# A minibinder for a clostridial glycosyltransferase family 2 protein

Target sequence: MEYVISIIIPVYNAASCILKAFKSLEAQTIGFENLKIIAVDDCSIDNSYEIIQKYAELYNNVVVMQTKENTKSASAPRNLALSKVDTKYIMFLDSDDYYEPDACKQLYEAIEKNDVDIVTGYYREISSDDFSIINERAPSCQLSDKRKEYHFPQDYGIMHEVRQIFWCKIYKT

Starting binder: SPEPGTMFLISTGGLAMTVQEKILFADILEEKMREGYEDPSRTPEELLAEFMERYERQKREIRAQ

The two are predicted to dock like this:
Amino acid sequence: MEYVISIIIPVYNAASCILKAFKSLEAQTIGFENLKIIAVDDCSIDNSYEIIQKYAELYNNVVVMQTKENTKSASAPRNLALSKVDTKYIMFLDSDDYYEPDACKQLYEAIEKNDVDIVTGYYREISSDDFSIINERAPSCQLSDKRKEYHFPQDYGIMHEVRQIFWCKIYKT
Amino acid sequence: SPEPGTMFLISTGGLAMTVQEKILFADILEEKMREGYEDPSRTPEELLAEFMERYERQKREIRAQ
Repeated sequence: MEYVISIIIPVYNAASCILKAFKSLEAQTIGFENLKIIAVDDCSIDNSYEIIQKYAELYNNVVVMQTKENTKSASAPRNLALSKVDTKYIMFLDSDDYYEPDACKQLYEAIEKNDVDIVTGYYREISSDDFSIINERAPSCQLSDKRKEYHFPQDYGIMHEVRQIFWCKIYKT
Repeated sequence: SPEPGTMFLISTGGLAMTVQEKILFADILEEKMREGYEDPSRTPEELLAEFMERYERQKREIRAQ
């Protein structure tokens, strides 16, 4: 079985939200079975680790790891997950976030078609105080030239024309 | 939500980058684009120069580890 994209999910005290993140991956139009999911618990003090372990028992494409000690940053769980990546592409999903259904497929098709290192698009922002969505369905990029695809750094003029806060990204390993 | 068809393709001009360097590149780019949106007095040239300085400096720090 060869997976297409590794989805790296750093997990810390995410018992209330991690299942929604997983469900968004199940709904991906690229196909859940084409995703390698690497969930890394950063020594959570809630039920997070138990939840992701039980989830991995249901699906053979889910790998669970745990850091040796809490690192108070996302970098250590991400680096640990990178040791398990054997796919051509990676994406990151915060445990309190979710993907739109077409996200993986559209980003995968774009990076496969082009010889680039990173493709990014879409965004969503969620308030940490009241869990409201601050910028859901905000307008797409308001760009003067209206192209669908932009290349950085060549198109650096877009750096102040774009109203983006969070972008879903795919990386070529 | 943003329209699905709008994408940004990021290339380093063929330079070899580790995955950690690609993550750093994308993180700094997102931050500088947000700064440009929030402060209309910032020019794209200024933001690009700041991006390049910060990326090259932090890349050196990664490689020194």

The target is a glycosyltransferase family 2 protein from Clostridia. The binder threads a strand between two target segments, D117 to T120 and K148 to F152, making backbone hydrogen bonds with both. Its first helix crosses a surface that includes target L82, F92, K169 and Y171, and its second lies against target Y156 to H160.

All structures and binding outcomes here are computed, and none has been measured. Each variant is built on the current lead, initially the starting binder, and compared with it. Every change names a binder residue.

## The strand and first helix

Could M7Y+L9M give the binder a tighter hold on the target?

Prediction: No, the hold stays similar. In the strand, Y7 hydrogen-bonds to target Q106 but gives up methionine's contacts with target L107 and V119 and its backbone pairing. M9 keeps much of leucine's site around target V116. Neither change is kept.

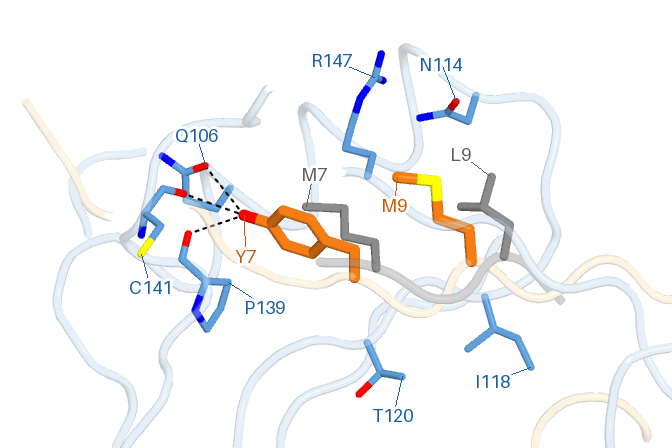
M7Y+L9M near target Q106, N114 and R147, with old side chains gray, new ones orange and target residues blue. Throughout, dashed lines are the polar contacts of just the one model drawn; the text follows the consensus of the predictions, so the two can differ.

Does the I10F+I23H+E30Y variant enhance binding to the target?

Prediction: No, it reduces binding. In the strand, F10 extends its reach from target I118 to T120 and F152, while helical H23 adds a hydrogen bond to target R78. Y30, however, forfeits glutamate's salt bridge with target K169. That loss may contribute, but the three effects cannot be separated.

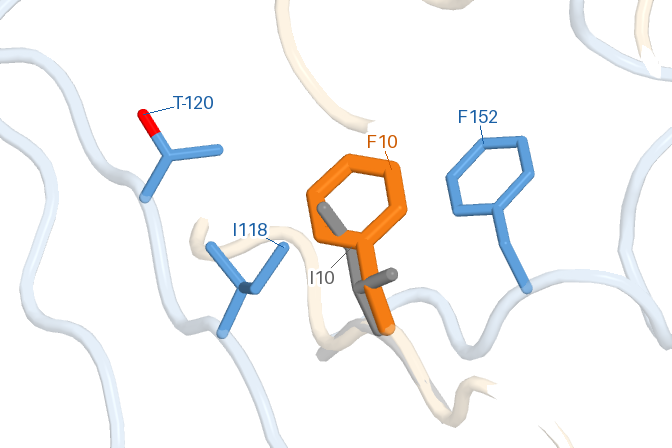
I10F beside target I118, T120 and F152.

For binding, is L9F+S11L+L48V an upgrade or a downgrade?

Prediction: Neither; a sideways move. F9 newly reaches target A110, and L11 adds side-chain contact with target V116 and H151. In the second helix, V48 retains leucine's partners, target Y156 and M159. The extra contacts bring no net predicted gain, so the starting binder remains the current lead.

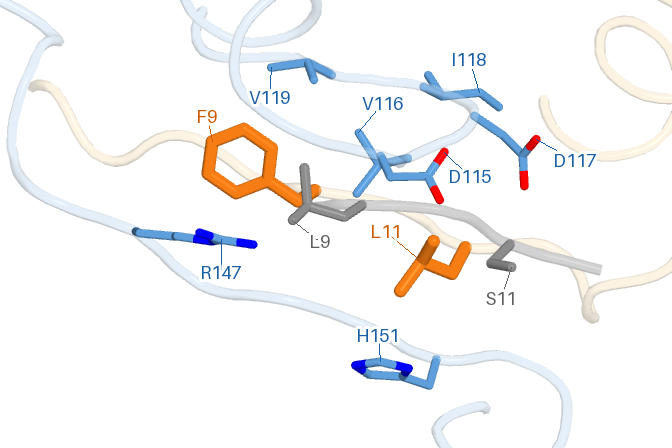
L9F+S11L near target V116, V119, R147 and H151.

Could I10K+K22P tighten the binder's hold?

Prediction: No, a looser hold. The variant cannot be placed reliably, so its contacts are unknown. Previously, I10 rested against target I118 and K22 formed a salt bridge with target D117. A charge at a hydrophobic contact and a proline within a helix are both plausible liabilities.

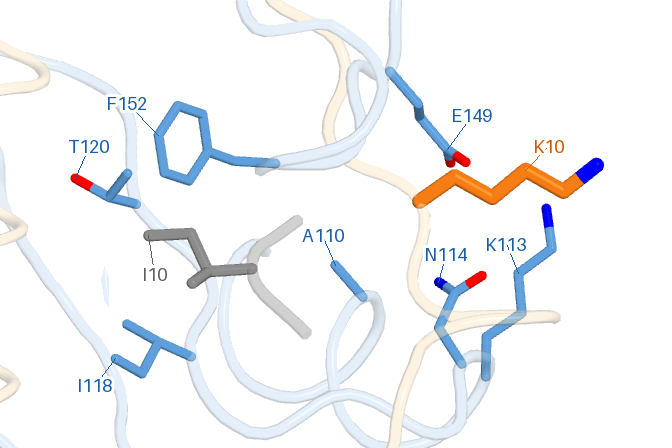
I10K, overlaid on the earlier design's pose, near target I118, T120 and F152.

## The loops, strand and second helix

Does P2F+G36A+E45T enhance binding?

Prediction: No, it reduces binding. In the N-terminal tail, F2 meets target Y122, Y123 and W167, where proline only grazed Y122. A36 stays marginal in the first helix, and T45 in the second largely loses glutamate's contact with target Y156. Binder S11 also loses its backbone bond to target F152, which may help offset the new aromatic contacts.

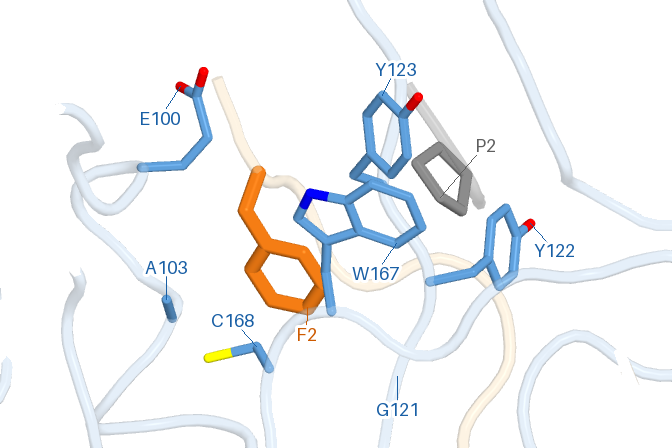
P2F near target Y122, Y123 and W167, with the old binder overlaid on the new pose.

Is I10Q+T12R+E30M an upgrade or a downgrade for binding?

Prediction: Neither; a sideways move. The binder settles differently, with Q10 pairing with target F152 instead of D117 and I118. Loop residue R12 trades threonine's hydrogen bonds to target D117 for contact with target P153. M30 exchanges the salt bridge to target K169 for contact with target W167. New backbone bonds near the binder's N-terminus may compensate. The current lead stands.

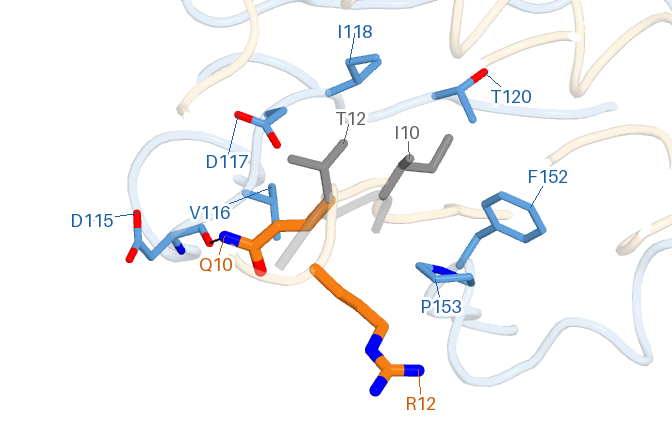
I10Q+T12R near target D115, D117, F152 and P153.

Could L9F+L47V give the binder a tighter hold?

Prediction: Yes, a tighter hold. F9 preserves leucine's contacts, including target V116, V119 and H151, and its backbone bonds, while adding target A110. In the second helix, V47 contacts target H160 in place of M159. The larger ring plausibly fills its site better, but L9F gave no gain alongside S11L+L48V, so credit belongs to the pair. This becomes the current lead.

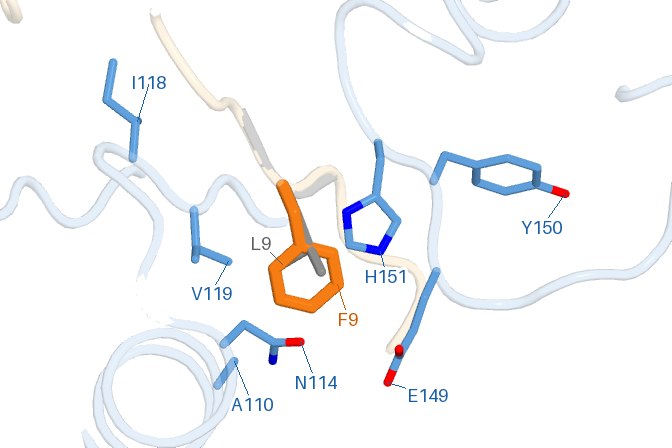
L9F among target A110, N114, V119, E149 and H151.

Does S1Q+T12F+Q20L enhance binding?

Prediction: No, binding is essentially unaltered. F12 loses threonine's side-chain hydrogen bond to target D117 but keeps the backbone bond and reaches target I118 and F152. Terminal Q1 and helical L20 only skim the target. The binder repositions, exchanging some strand contacts for others, and the changes are dropped.

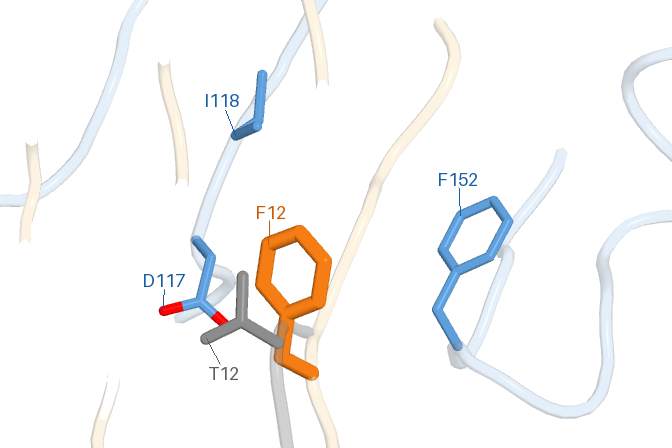
T12F beside target D117, I118 and F152.

For binding, is F51N an upgrade or a downgrade?

Prediction: A downgrade. In the second helix, F51 lies against target F152. Asparagine replaces that aromatic contact with a hydrogen bond to target Y156, and binder F25 also loses touch with target F152. The ring probably supports a hydrophobic cluster that a small polar group cannot sustain.

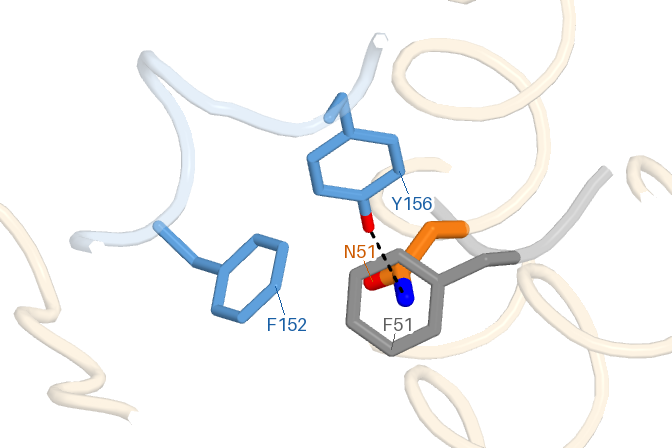
F51N near target F152 and Y156.

Could F9N tighten the binder's hold?

Prediction: No, a looser hold. Asparagine loses the ring's contacts with target A110, V119 and H151, along with the backbone bond to target F152. This single change suggests that position 9 needs hydrophobic bulk to seat the strand.

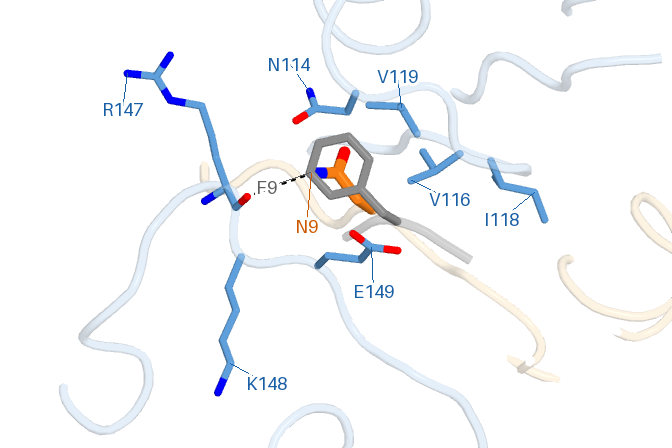
F9N near target N114, V116, V119 and E149.

## The tail and the start of the strand

Does E3L+G5Q+T43Y enhance binding?

Prediction: No, it reduces binding. In the tail, L3 reaches target R124 and E136, where glutamate had no consistent partner, and Q5 remains peripheral. Between the helices, Y43 loses threonine's faint contact with target H160. These contacts do not explain the decline.

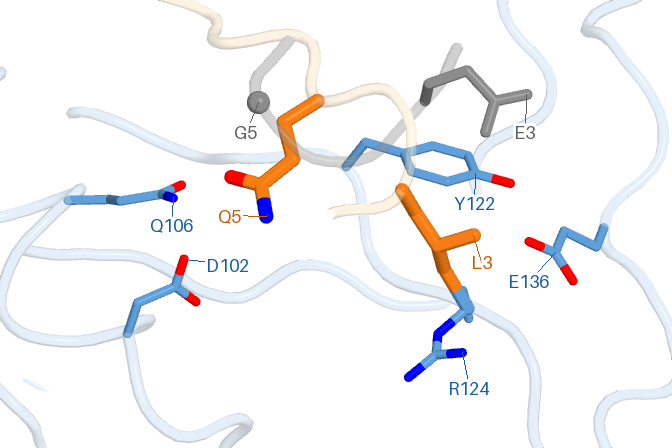
E3L+G5Q near target Q106, Y122, R124 and E136.

Is T6Y+F8L+A26G an upgrade or a downgrade for binding?

Prediction: An upgrade. Y6 retains threonine's contacts with target K148 and Y150, adds side-chain contact with target Y122 and V162, and hydrogen-bonds to target Q164. L8 stays against target T120 and Y150, exchanging target M159 for H151, I158 and W167. In the first helix, G26 largely withdraws from target K169 and Y171. Broader strand packing may explain the gain, though no change is isolated. All three enter the current lead.

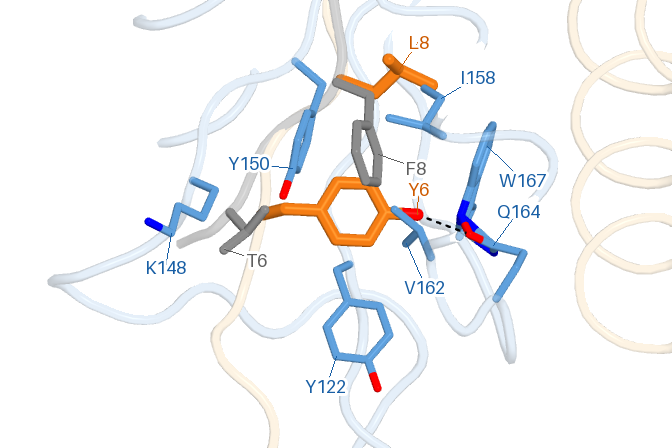
T6Y+F8L among target Y122, K148, Y150, V162 and W167.

Could L8D give the binder a tighter hold?

Prediction: No, a much looser hold. Aspartate keeps the backbone bond to target T120 and hydrogen-bonds to target Y122, but loses target H151, I158 and W167. The binder shifts, pulling its Y6 away from target K148 and Y150. A carboxylate is probably costly in this largely hydrophobic site.

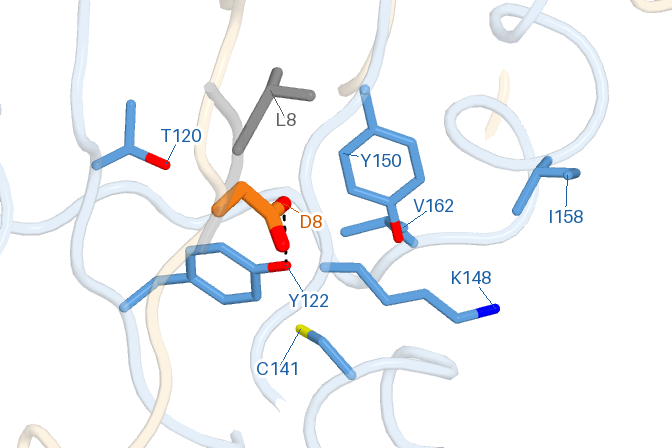
L8D near target T120, Y122, Y150 and I158.

## The first helix, its preceding loop and the strand

Does M17R enhance binding?

Prediction: Yes, it enhances binding. Neither methionine nor arginine makes a lasting target contact from this loop, so direct contacts do not explain the gain. Elsewhere, binder L8 gains target M159 and binder Q20 gains target L82, while contacts with target I158 lapse. The effect may be indirect. M17R joins the current lead.

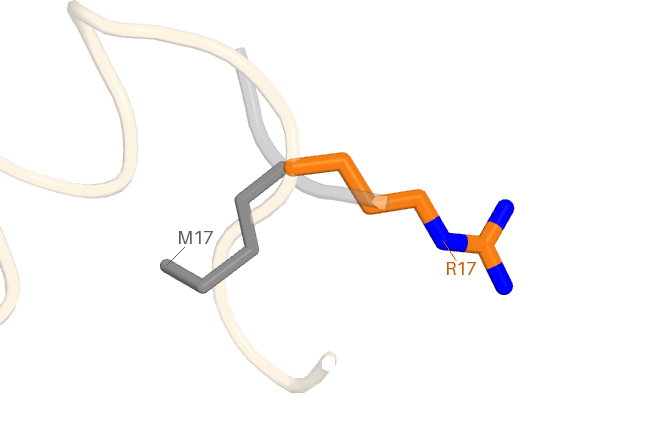
M17R, with no target residue close enough to be drawn.

For binding, is D27I an upgrade or a downgrade?

Prediction: A downgrade. From the first helix, D27 forms salt bridges with target R78 and K169. Isoleucine can form neither and only brushes target R78 and Y171. The binder moves and its strand contacts rearrange, suggesting that the negative charge helps fix its position.

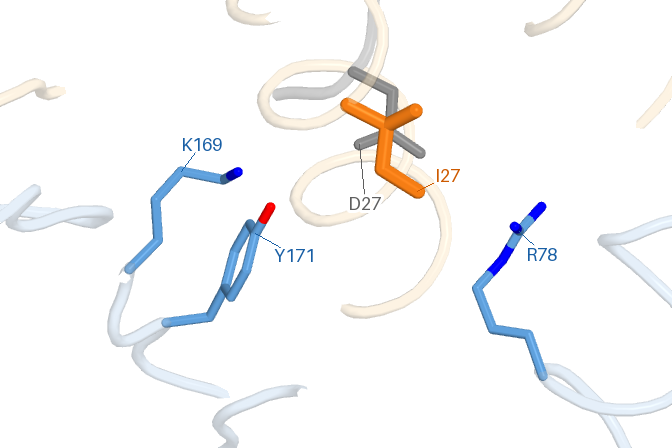
D27I beside target R78, K169 and Y171.

Could Y6K tighten the binder's hold?

Prediction: No, a much looser hold. Lysine retains only contact with target Y122, losing target K148, Y150 and V162 and the backbone bond, and the binder is displaced. A flexible, positive side chain seems a poor substitute for a broad ring here, perhaps especially so near target K148.

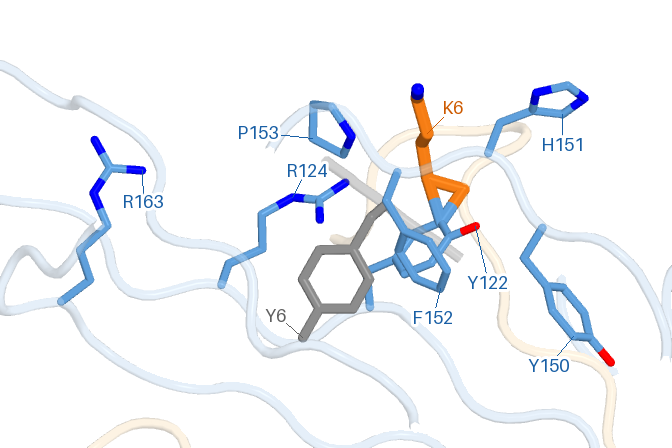
Y6K near target Y122, R124, Y150 and R163.

Does L8D+F9L enhance binding?

Prediction: No, it reduces binding. In a shifted arrangement, D8 finds a salt bridge with target R163 but loses target H151, M159 and W167. L9 no longer reaches target A110 or H151. The salt bridge apparently cannot repay the lost packing, consistent with the decline for L8D alone.

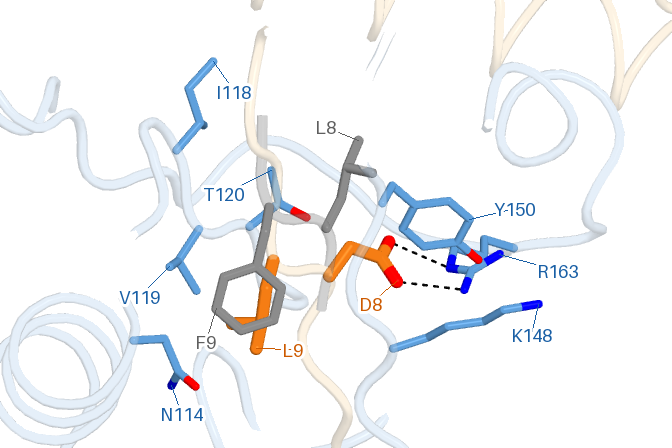
L8D+F9L near target V119, T120, Y150 and R163.

## What this target wants from a binder

The best design overall carries T6Y+F8L+L9F+M17R+A26G+L47V. It is predicted to bind far better than the starting binder, and its interface is modelled with confidence.

Final binder: SPEPGYMLFISTGGLARTVQEKILFGDILEEKMREGYEDPSRTPEEVLAEFMERYERQKREIRAQ

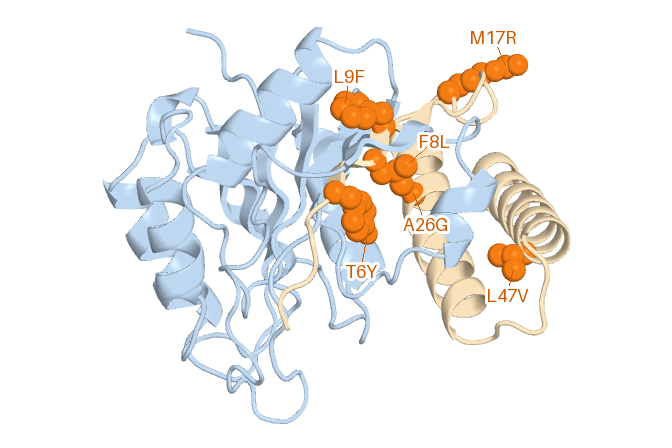
The final complex, with the target pale blue, the binder pale orange and side chains that differ from the start shown as orange spheres.

The predictions favor a strand paired along both edges and carrying substantial, uncharged side chains. Binder position 6 suits tyrosine against target Y122, Y150 and V162. Position 8 suits a hydrophobic residue such as leucine near target Y150 and W167, and position 9 suits phenylalanine among target A110, V116 and V119.

In the helices, the predictions favor an acidic residue at 27, facing target R78 and K169, and phenylalanine at 51, although its role may be partly structural, since it is not among the final direct contacts. Binder V19, I23, F25 and L29 supply further hydrophobic contact, and K22 pairs with target D117. Arginine at 17 is favored for unclear reasons, while G26 and V47 are supported only in combination.

The modelled results argue against lysine at 6, aspartate at 8, asparagine at 9 or 51, isoleucine at 27, and I10K+K22P together. A new hydrogen bond or salt bridge does not appear to make up for lost hydrophobic packing at positions 8 and 51, and variants with added tail contacts bring no predicted gain on that basis alone.